The target is a multicopper oxidase domain-containing protein from Streptosporangiales.

Target sequence: MLIANRDAKGKSTHLAINQRLFDDPVEDFPKAGTTEIWEYVNLSGDGHAMHVHLVQFHLLDRQRLDTTGYRAAYDAWIAGGRRPEARPDLARHLRGEPIAPGDYETGRLDTTVAQPGMVTRIVLRFDLPEGAALPATYIQHCHMLEHEDNEMMRPWRIIA

Starting minibinder sequence: MTEEEFLEKILKYLEEALKELSESDDDDDEGKVRVYKSKLGNFRGFTLVLPRDDGYADVIVRYWKDNPENYGEIKSEFYRYDFKTNKLEKV

All structures and all gains, losses and neutral outcomes below were computed, not measured.

## Step 1: R62N and G72W

In binder strand 3, Arg62 lay against the target's Leu60 and formed a salt bridge with Asp61, close to the like-charged Arg121. The binder's loop residue Gly72 grazed target Ala91 and Leu94.

Predicted affinity fell sharply, so the starting design remained the reference, the best design so far. No reliable binding pose emerged. Asparagine is uncharged and could not have kept the salt bridge, but the bulky tryptophan may also have contributed.

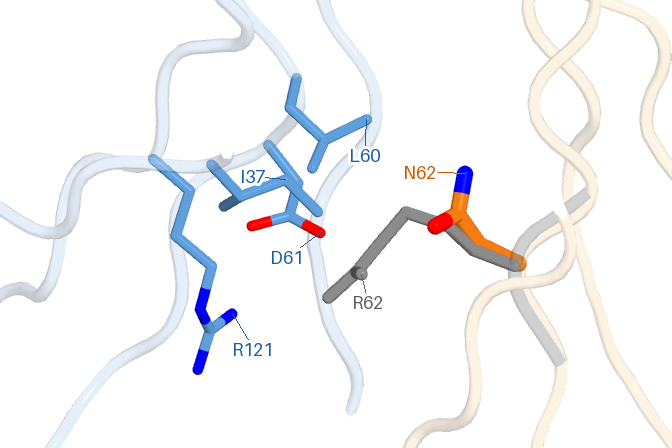
R62N laid onto the earlier pose, with the old side chain gray, the new one orange, and target Ile37, Leu60, Asp61 and Arg121 blue. In every panel, a dashed line is a polar contact in that particular model; some don't hold up in repeat predictions, and the text doesn't count them.

## Step 2: F46W, L50F and D58N

On binder strand 2, Phe46 rested on target Asp61 and Ala100, and Leu50 on target His58. Asp58, in strand 3, just reached target Arg125.

The combination was predicted to be strongly deleterious, and the binder could not be placed with confidence. Larger rings may have crowded the interface, although the lost negative charge is another candidate.

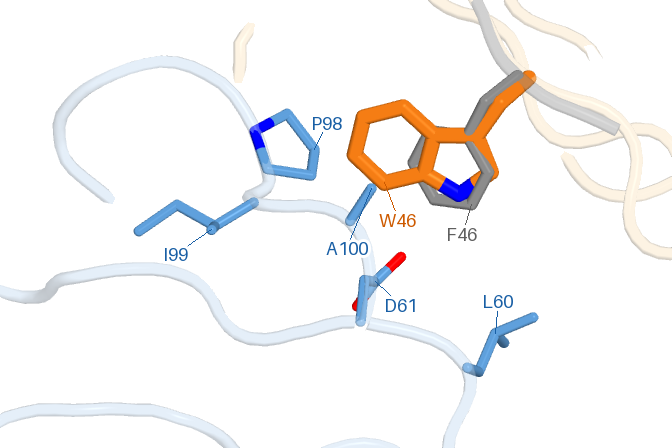
F46W beside target Asp61, Pro98, Ile99 and Ala100.

## Step 3: P51E, I60V and R62K

The backbone of binder Pro51 hydrogen-bonded to target Arg108, Ile60 leaned on target Val123, and Arg62 paired with target Asp61.

The modelled interaction got much weaker, leaving no trustworthy pose to inspect. Keeping a positive charge at position 62 was not enough to preserve it, though any of the three mutations could have been responsible.

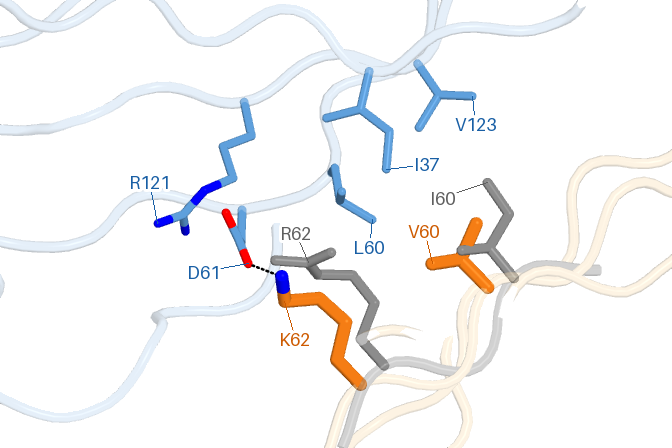
R62K and I60V near target Leu60, Asp61, Arg121 and Val123.

## Step 4: V33A and R52E

Both mutations lay in binder loops. Val33 touched target Thr106, while Arg52 sat near another positive charge, target Arg125.

Predicted affinity rose, and this variant became the reference. Ala33 settled against target His58 and made a backbone-to-backbone hydrogen bond with target Thr106. The backbone of nearby Gly31 bonded to target His58 and Arg108, although binder Asp53 lost its salt bridge to the latter. Glu52 had no lasting contact. The loop around Ala33 probably fitted more closely, and less charge repulsion may have helped, but the effects could not be separated.

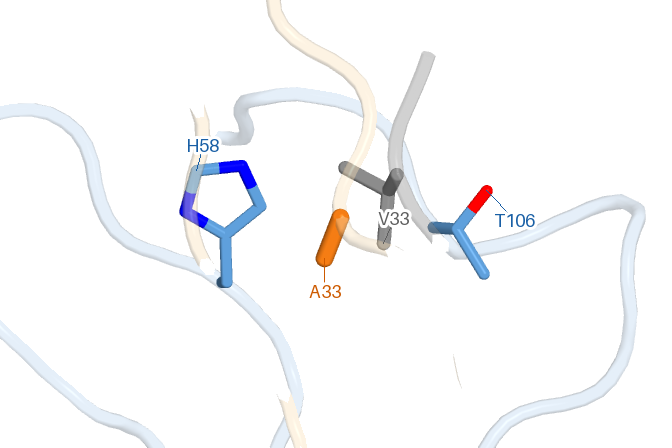
V33A next to target His58 and Thr106.

## Step 5: L50M, D53Q and D58Q

In the new reference, binder Leu50 contacted target His58 and Val123. Binder Asp53 and Asp58 formed salt bridges with target Arg125, the former near target Asp127 and the latter also hydrogen-bonded to target Thr35.

These mutations were expected to hurt badly, and gave no dependable pose. Glutamine can hydrogen-bond but has no charge, so depriving Arg125 of its acidic partners was a plausible cause, alongside the more flexible methionine.

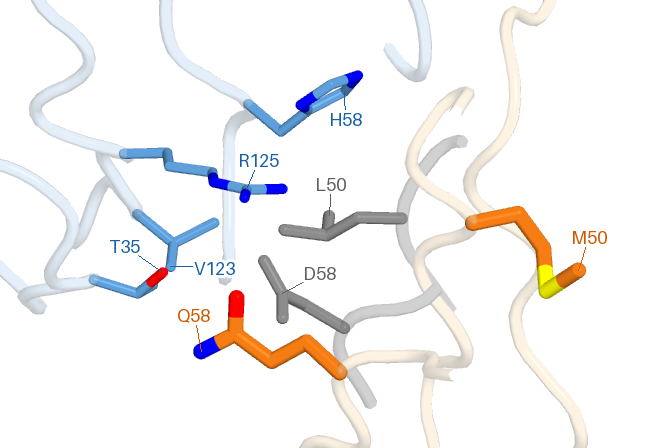
D58Q and L50M laid onto the earlier pose, with target Thr35, His58, Val123 and Arg125.

## Step 6: L48M and I74V

Leu48, in binder strand 2, lay on target Leu60, and the loop residue Ile74 on target Pro98.

The pair was predicted to be neutral and was not kept. Met48 retained its partner and also reached target Pro101, while Val74 still met Pro98. Both sites apparently tolerated a similar hydrophobic side chain.

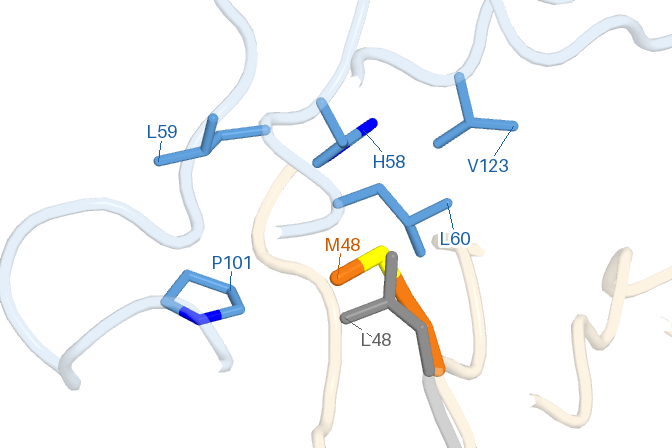
L48M among target His58, Leu60, Pro101 and Val123.

## Step 7: E30D, L48Y and E52R

The binder's loop residues Glu30 and Glu52 had no persistent partners, and Leu48 offered only nonpolar contact with target Leu60.

Predicted affinity was higher, and all three mutations passed into the reference. Tyr48 kept the packing and added a hydrogen bond to the backbone of Leu60. The restored Arg52 formed a salt bridge with target Asp127, despite lying near target Arg125 again, and Asp30 brushed target Arg108. Tyrosine may have suited this site because it combines a ring for packing with a polar hydroxyl, but this step did not isolate its contribution.

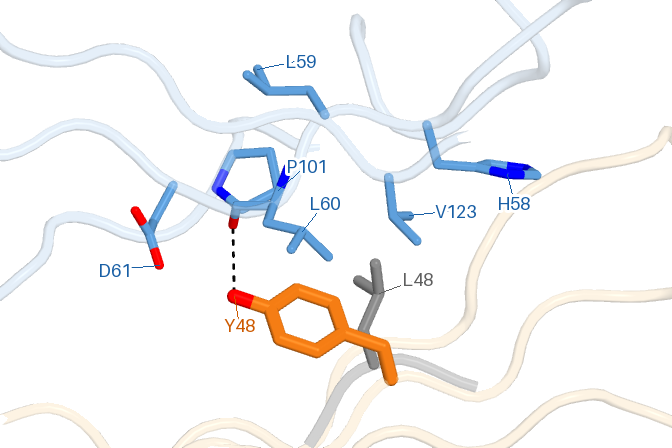
L48Y beside target Leu59, Leu60, Asp61 and Pro101.

## Step 8: D30E, Y48V and P51L

Binder Asp30 lightly touched target Arg108, Tyr48 held target Leu60, and the Pro51 backbone hydrogen-bonded to target Arg108 and Arg125.

A large fall in predicted affinity followed. Glu30 behaved much like the aspartate, but Val48 kept only the packing, and Leu51 merely skimmed the arginines. The missing hydrogen bonds offered a likely explanation, and proline's rigidity may have been what oriented the backbone at position 51.

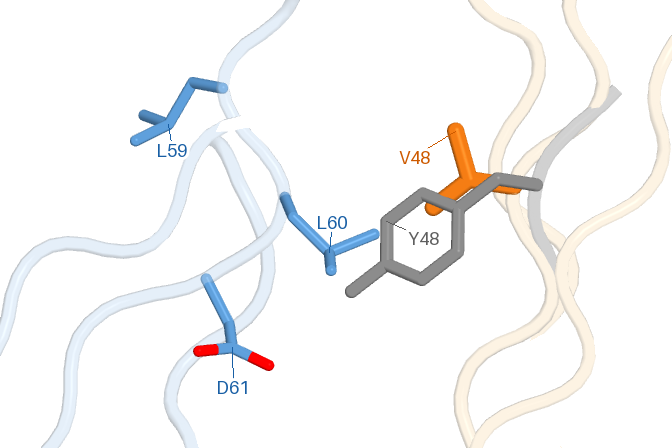
Y48V facing target Leu59, Leu60 and Asp61.

## Step 9: V35I, F46I and R52H

Val35, in binder strand 1, scarcely reached target Pro101. Binder Phe46 covered target Pro98, Ile99 and Ala100, and Arg52 paired with target Asp127.

Predicted affinity was about the same, and the reference stood. Ile35 made fuller contact with Pro101, Ile46 kept only Ala100, and His52 lay against target Arg125 with no salt bridge. Elsewhere, binder Asp29 and Asp54 gained salt bridges as Asp58 lost its own, so gains and losses may have cancelled.

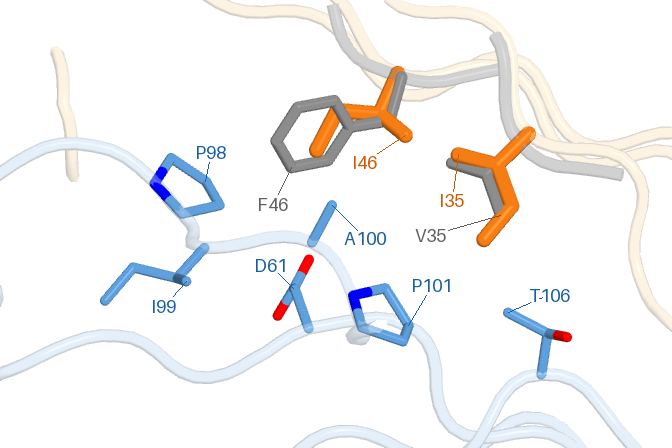
F46I and V35I along target Pro98, Ile99, Ala100 and Pro101.

## Step 10: K37R and R44K

Lys37, in binder strand 1, had marginal contact with target Ala100, as did Arg44, in strand 2, with target Glu97.

The modelled interaction was essentially unchanged, and neither mutation was adopted. Arg37 stayed peripheral. Lys44 formed a salt bridge with Glu97, but binder Trp64 stopped packing against that glutamate, which perhaps offset the gain.

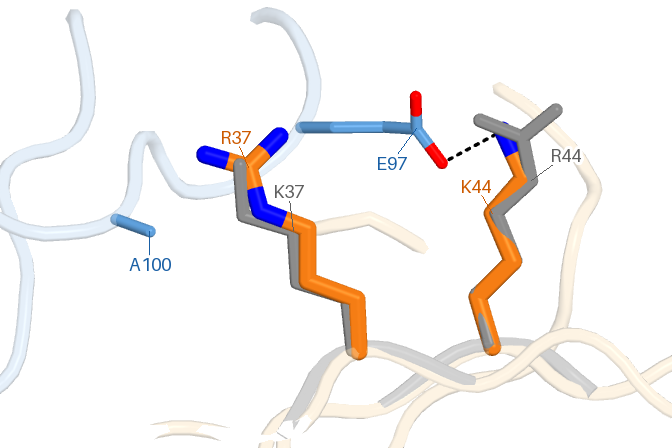
R44K and K37R near target Glu97 and Ala100.

## Step 11: R62Y and G72I

In the reference, binder Arg62 lay against target Ile37 and paired with target Asp61. Gly72 sat at the fringe of target Gln63, Ala91 and Leu94.

Predicted affinity was far lower. Tyr62 contacted target Ile37 and Arg121 without a salt bridge, and Ile72 pressed on target Gly96 and Glu97. The neighbouring binder Tyr71 gained packing but lost its backbone hydrogen bond to Gln63. Added nonpolar contact seemingly could not replace these polar interactions.

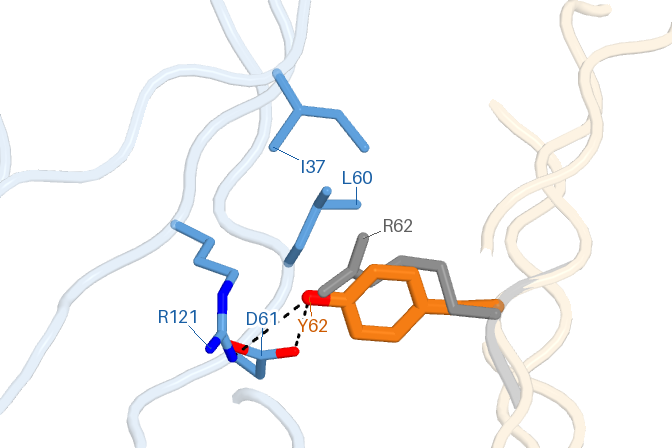
R62Y among target Ile37, Leu60, Asp61 and Arg121.

## Step 12: K32G and R52E

The binder's loop residue Lys32 rested on target Thr106, while Arg52 bridged to target Asp127 near target Arg125.

Together, the mutations were predicted to be highly deleterious. Glu52 did form salt bridges with target Arg108 and Arg125, but Gly32 hardly engaged the target, and binder Gly31 and Ala33 lost their hold on target His58. Since R52E had been part of a predicted gain in step 4, a loop loosened by glycine was the likelier cause.

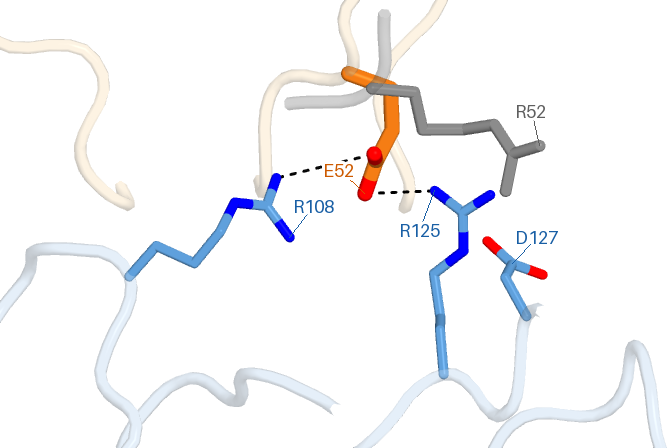
R52E with target Arg108, Arg125 and Asp127.

## Step 13: G72V and I74E

Binder Gly72 had only glancing contacts with target Gln63, Ala91 and Leu94, whereas Ile74 sat against target Pro98.

The modelled interaction became far weaker. Glu74 found no stable partner, and Val72 only grazed Ala91. A carboxylate is probably a poor match for the nonpolar proline ring. Binder Tyr71 also lost its backbone bond to Gln63, as in step 11, suggesting that glycine helped shape this loop.

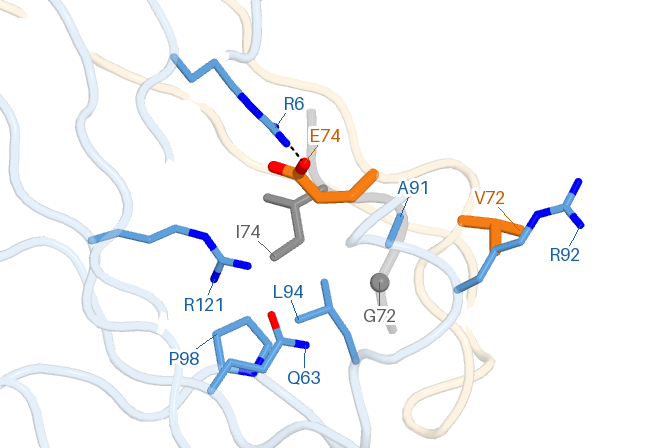
I74E and G72V near target Gln63, Ala91, Leu94 and Pro98.

## Step 14: F6Y and Y48L

Phe6, in binder helix 1, made no steady contact with the target. Tyr48 both packed against target Leu60 and hydrogen-bonded to its backbone.

Predicted affinity fell. Tyr6 remained out of contact, while Leu48 kept the packing without the bond, and binder Phe46 lost target Pro98 and Ile99. With position 6 off the interface, this was the clearest hint that Tyr48 mattered, although an indirect effect of F6Y remained possible.

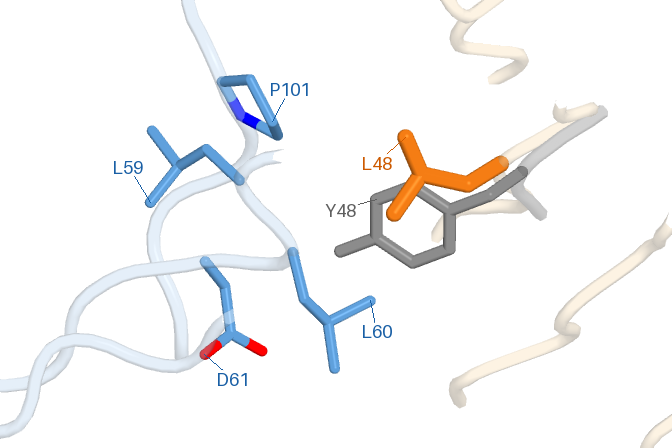
Y48L next to target Leu59, Leu60, Asp61 and Pro101.

## Step 15: K32S, P51E and R62D

Binder Lys32 touched target Thr106, the Pro51 backbone bonded to target Arg108 and Arg125, and Arg62 complemented target Asp61.

This set was expected to hurt severely, and no convincing pose was found. Asp62 would have put a negative charge near the target's aspartate, making repulsion a reasonable suspect, though the other mutations also altered interface residues.

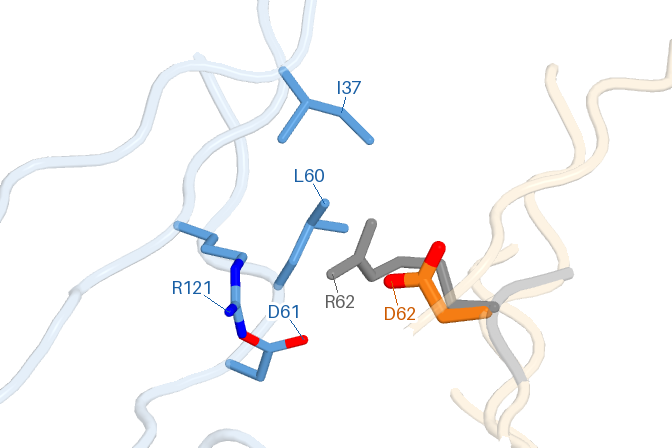
R62D laid onto the earlier pose, with target Ile37, Leu60, Asp61 and Arg121.

## Step 16: A33R and R44K

Binder Ala33 nestled against target His58 and shared a backbone hydrogen bond with target Thr106. Arg44 only just met target Glu97.

Predicted affinity dropped steeply, which the contacts did not explain. Arg33 kept alanine's interactions, added packing with target Pro101 and Thr106, and bonded to the backbone of target Leu59. Lys44 again paired with Glu97. Because R44K had been tolerated in step 10, suspicion fell on Arg33, whose charge may have been costly to bury.

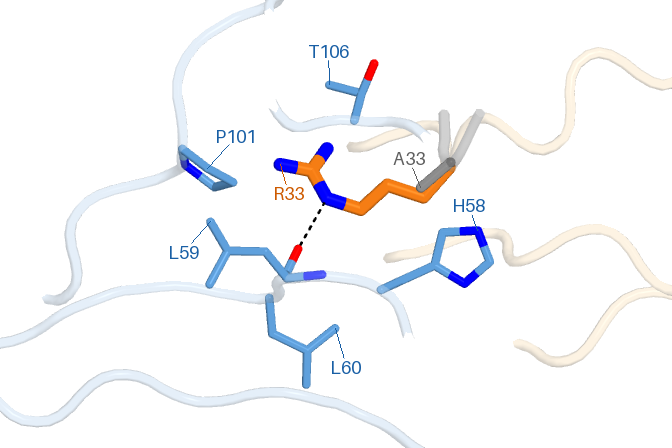
A33R among target His58, Leu59, Pro101 and Thr106.

## Step 17: A33Q and F46Y

Binder Ala33, beside target His58 and Thr106, was mutated along with Phe46, which spanned target Pro98, Ile99 and Ala100.

The predicted effect was neutral, so the reference was retained. Gln33 bonded to the backbone of target Leu59, as arginine had, suggesting that an uncharged, somewhat shorter side chain was easier to accommodate. Tyr46 lost Ile99 but hydrogen-bonded to the backbones of Pro98 and Ala100. The new bonds may only have repaid the cost of stripping water from the polar groups.

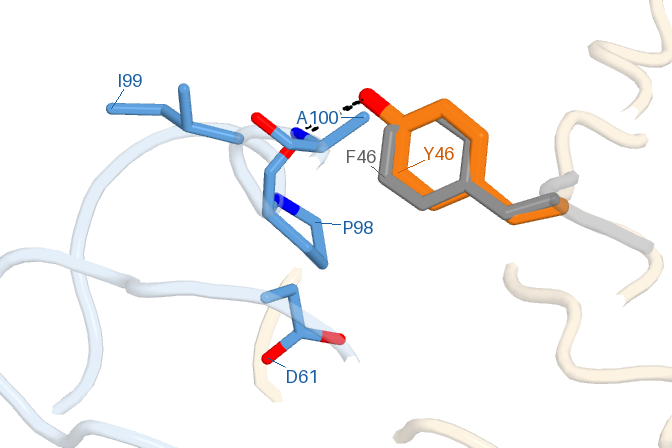
F46Y against target Asp61, Pro98, Ile99 and Ala100.

## Step 18: K32R, Y48N and R62T

Binder Lys32 leaned on target Thr106, Tyr48 engaged target Leu60, and Arg62 contacted target Ile37 and Asp61.

The variant had much lower predicted affinity and no well-defined pose. Losing both the aromatic ring at 48 and the positive charge at 62 probably removed central interactions, though their shares were unknown.

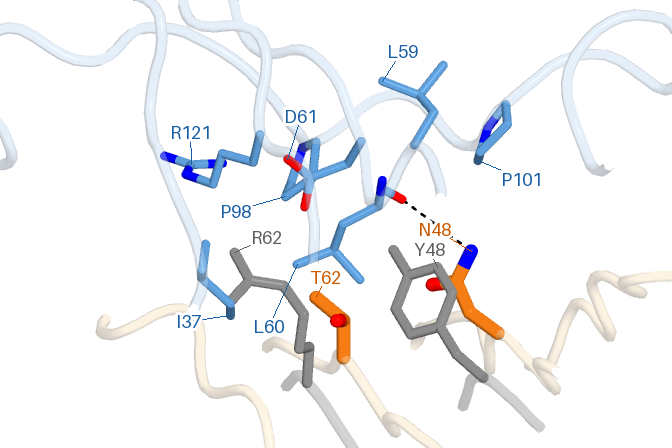
Y48N and R62T near target Ile37, Leu60, Asp61 and Arg121.

## The final design and what the target favors

The best design came from step 7, with a predicted affinity far higher than that of the start. It carried E30D, V33A and L48Y, position 52 having returned to arginine.

Final sequence: MTEEEFLEKILKYLEEALKELSESDDDDDDGKARVYKSKLGNFRGFTYVLPRDDGYADVIVRYWKDNPENYGEIKSEFYRYDFKTNKLEKV

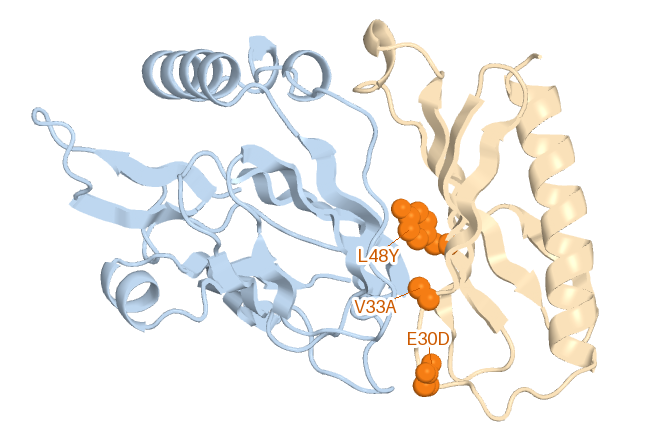
The final complex, with the target pale blue, the binder pale orange and the side chains that differ from the start as orange spheres.

The predictions favored a binder sheet combining hydrophobic packing with well-placed polar groups. Tyrosine was preferred at 48, where it both packed against target Leu60 and bonded to its backbone. Binder Leu50 and Ile60 covered target Val123, while Phe46, Trp64 and Ile74 met the target loop around Pro98. Isoleucine or tyrosine at 46 and valine at 74 appeared acceptable.

Among the charges, the favored design paired binder Arg62 with target Asp61, and binder Asp53 and Asp58 with target Arg108 and Arg125, respectively. In the binder's loops, it kept Lys32 and the small, uncharged Ala33 by target Thr106 and His58, with glutamine apparently tolerated at 33.

The predictions argued against replacing binder Arg62, Pro51, Gly72 or Lys32, neutralizing Asp53 and Asp58, or placing arginine at 33 or glutamate at 74. Each of these came with other mutations, so the warnings are inferences. Extra contacts alone often failed to raise predicted affinity, and the predictions favored keeping the existing charge pairs and backbone hydrogen bonds while adding to them.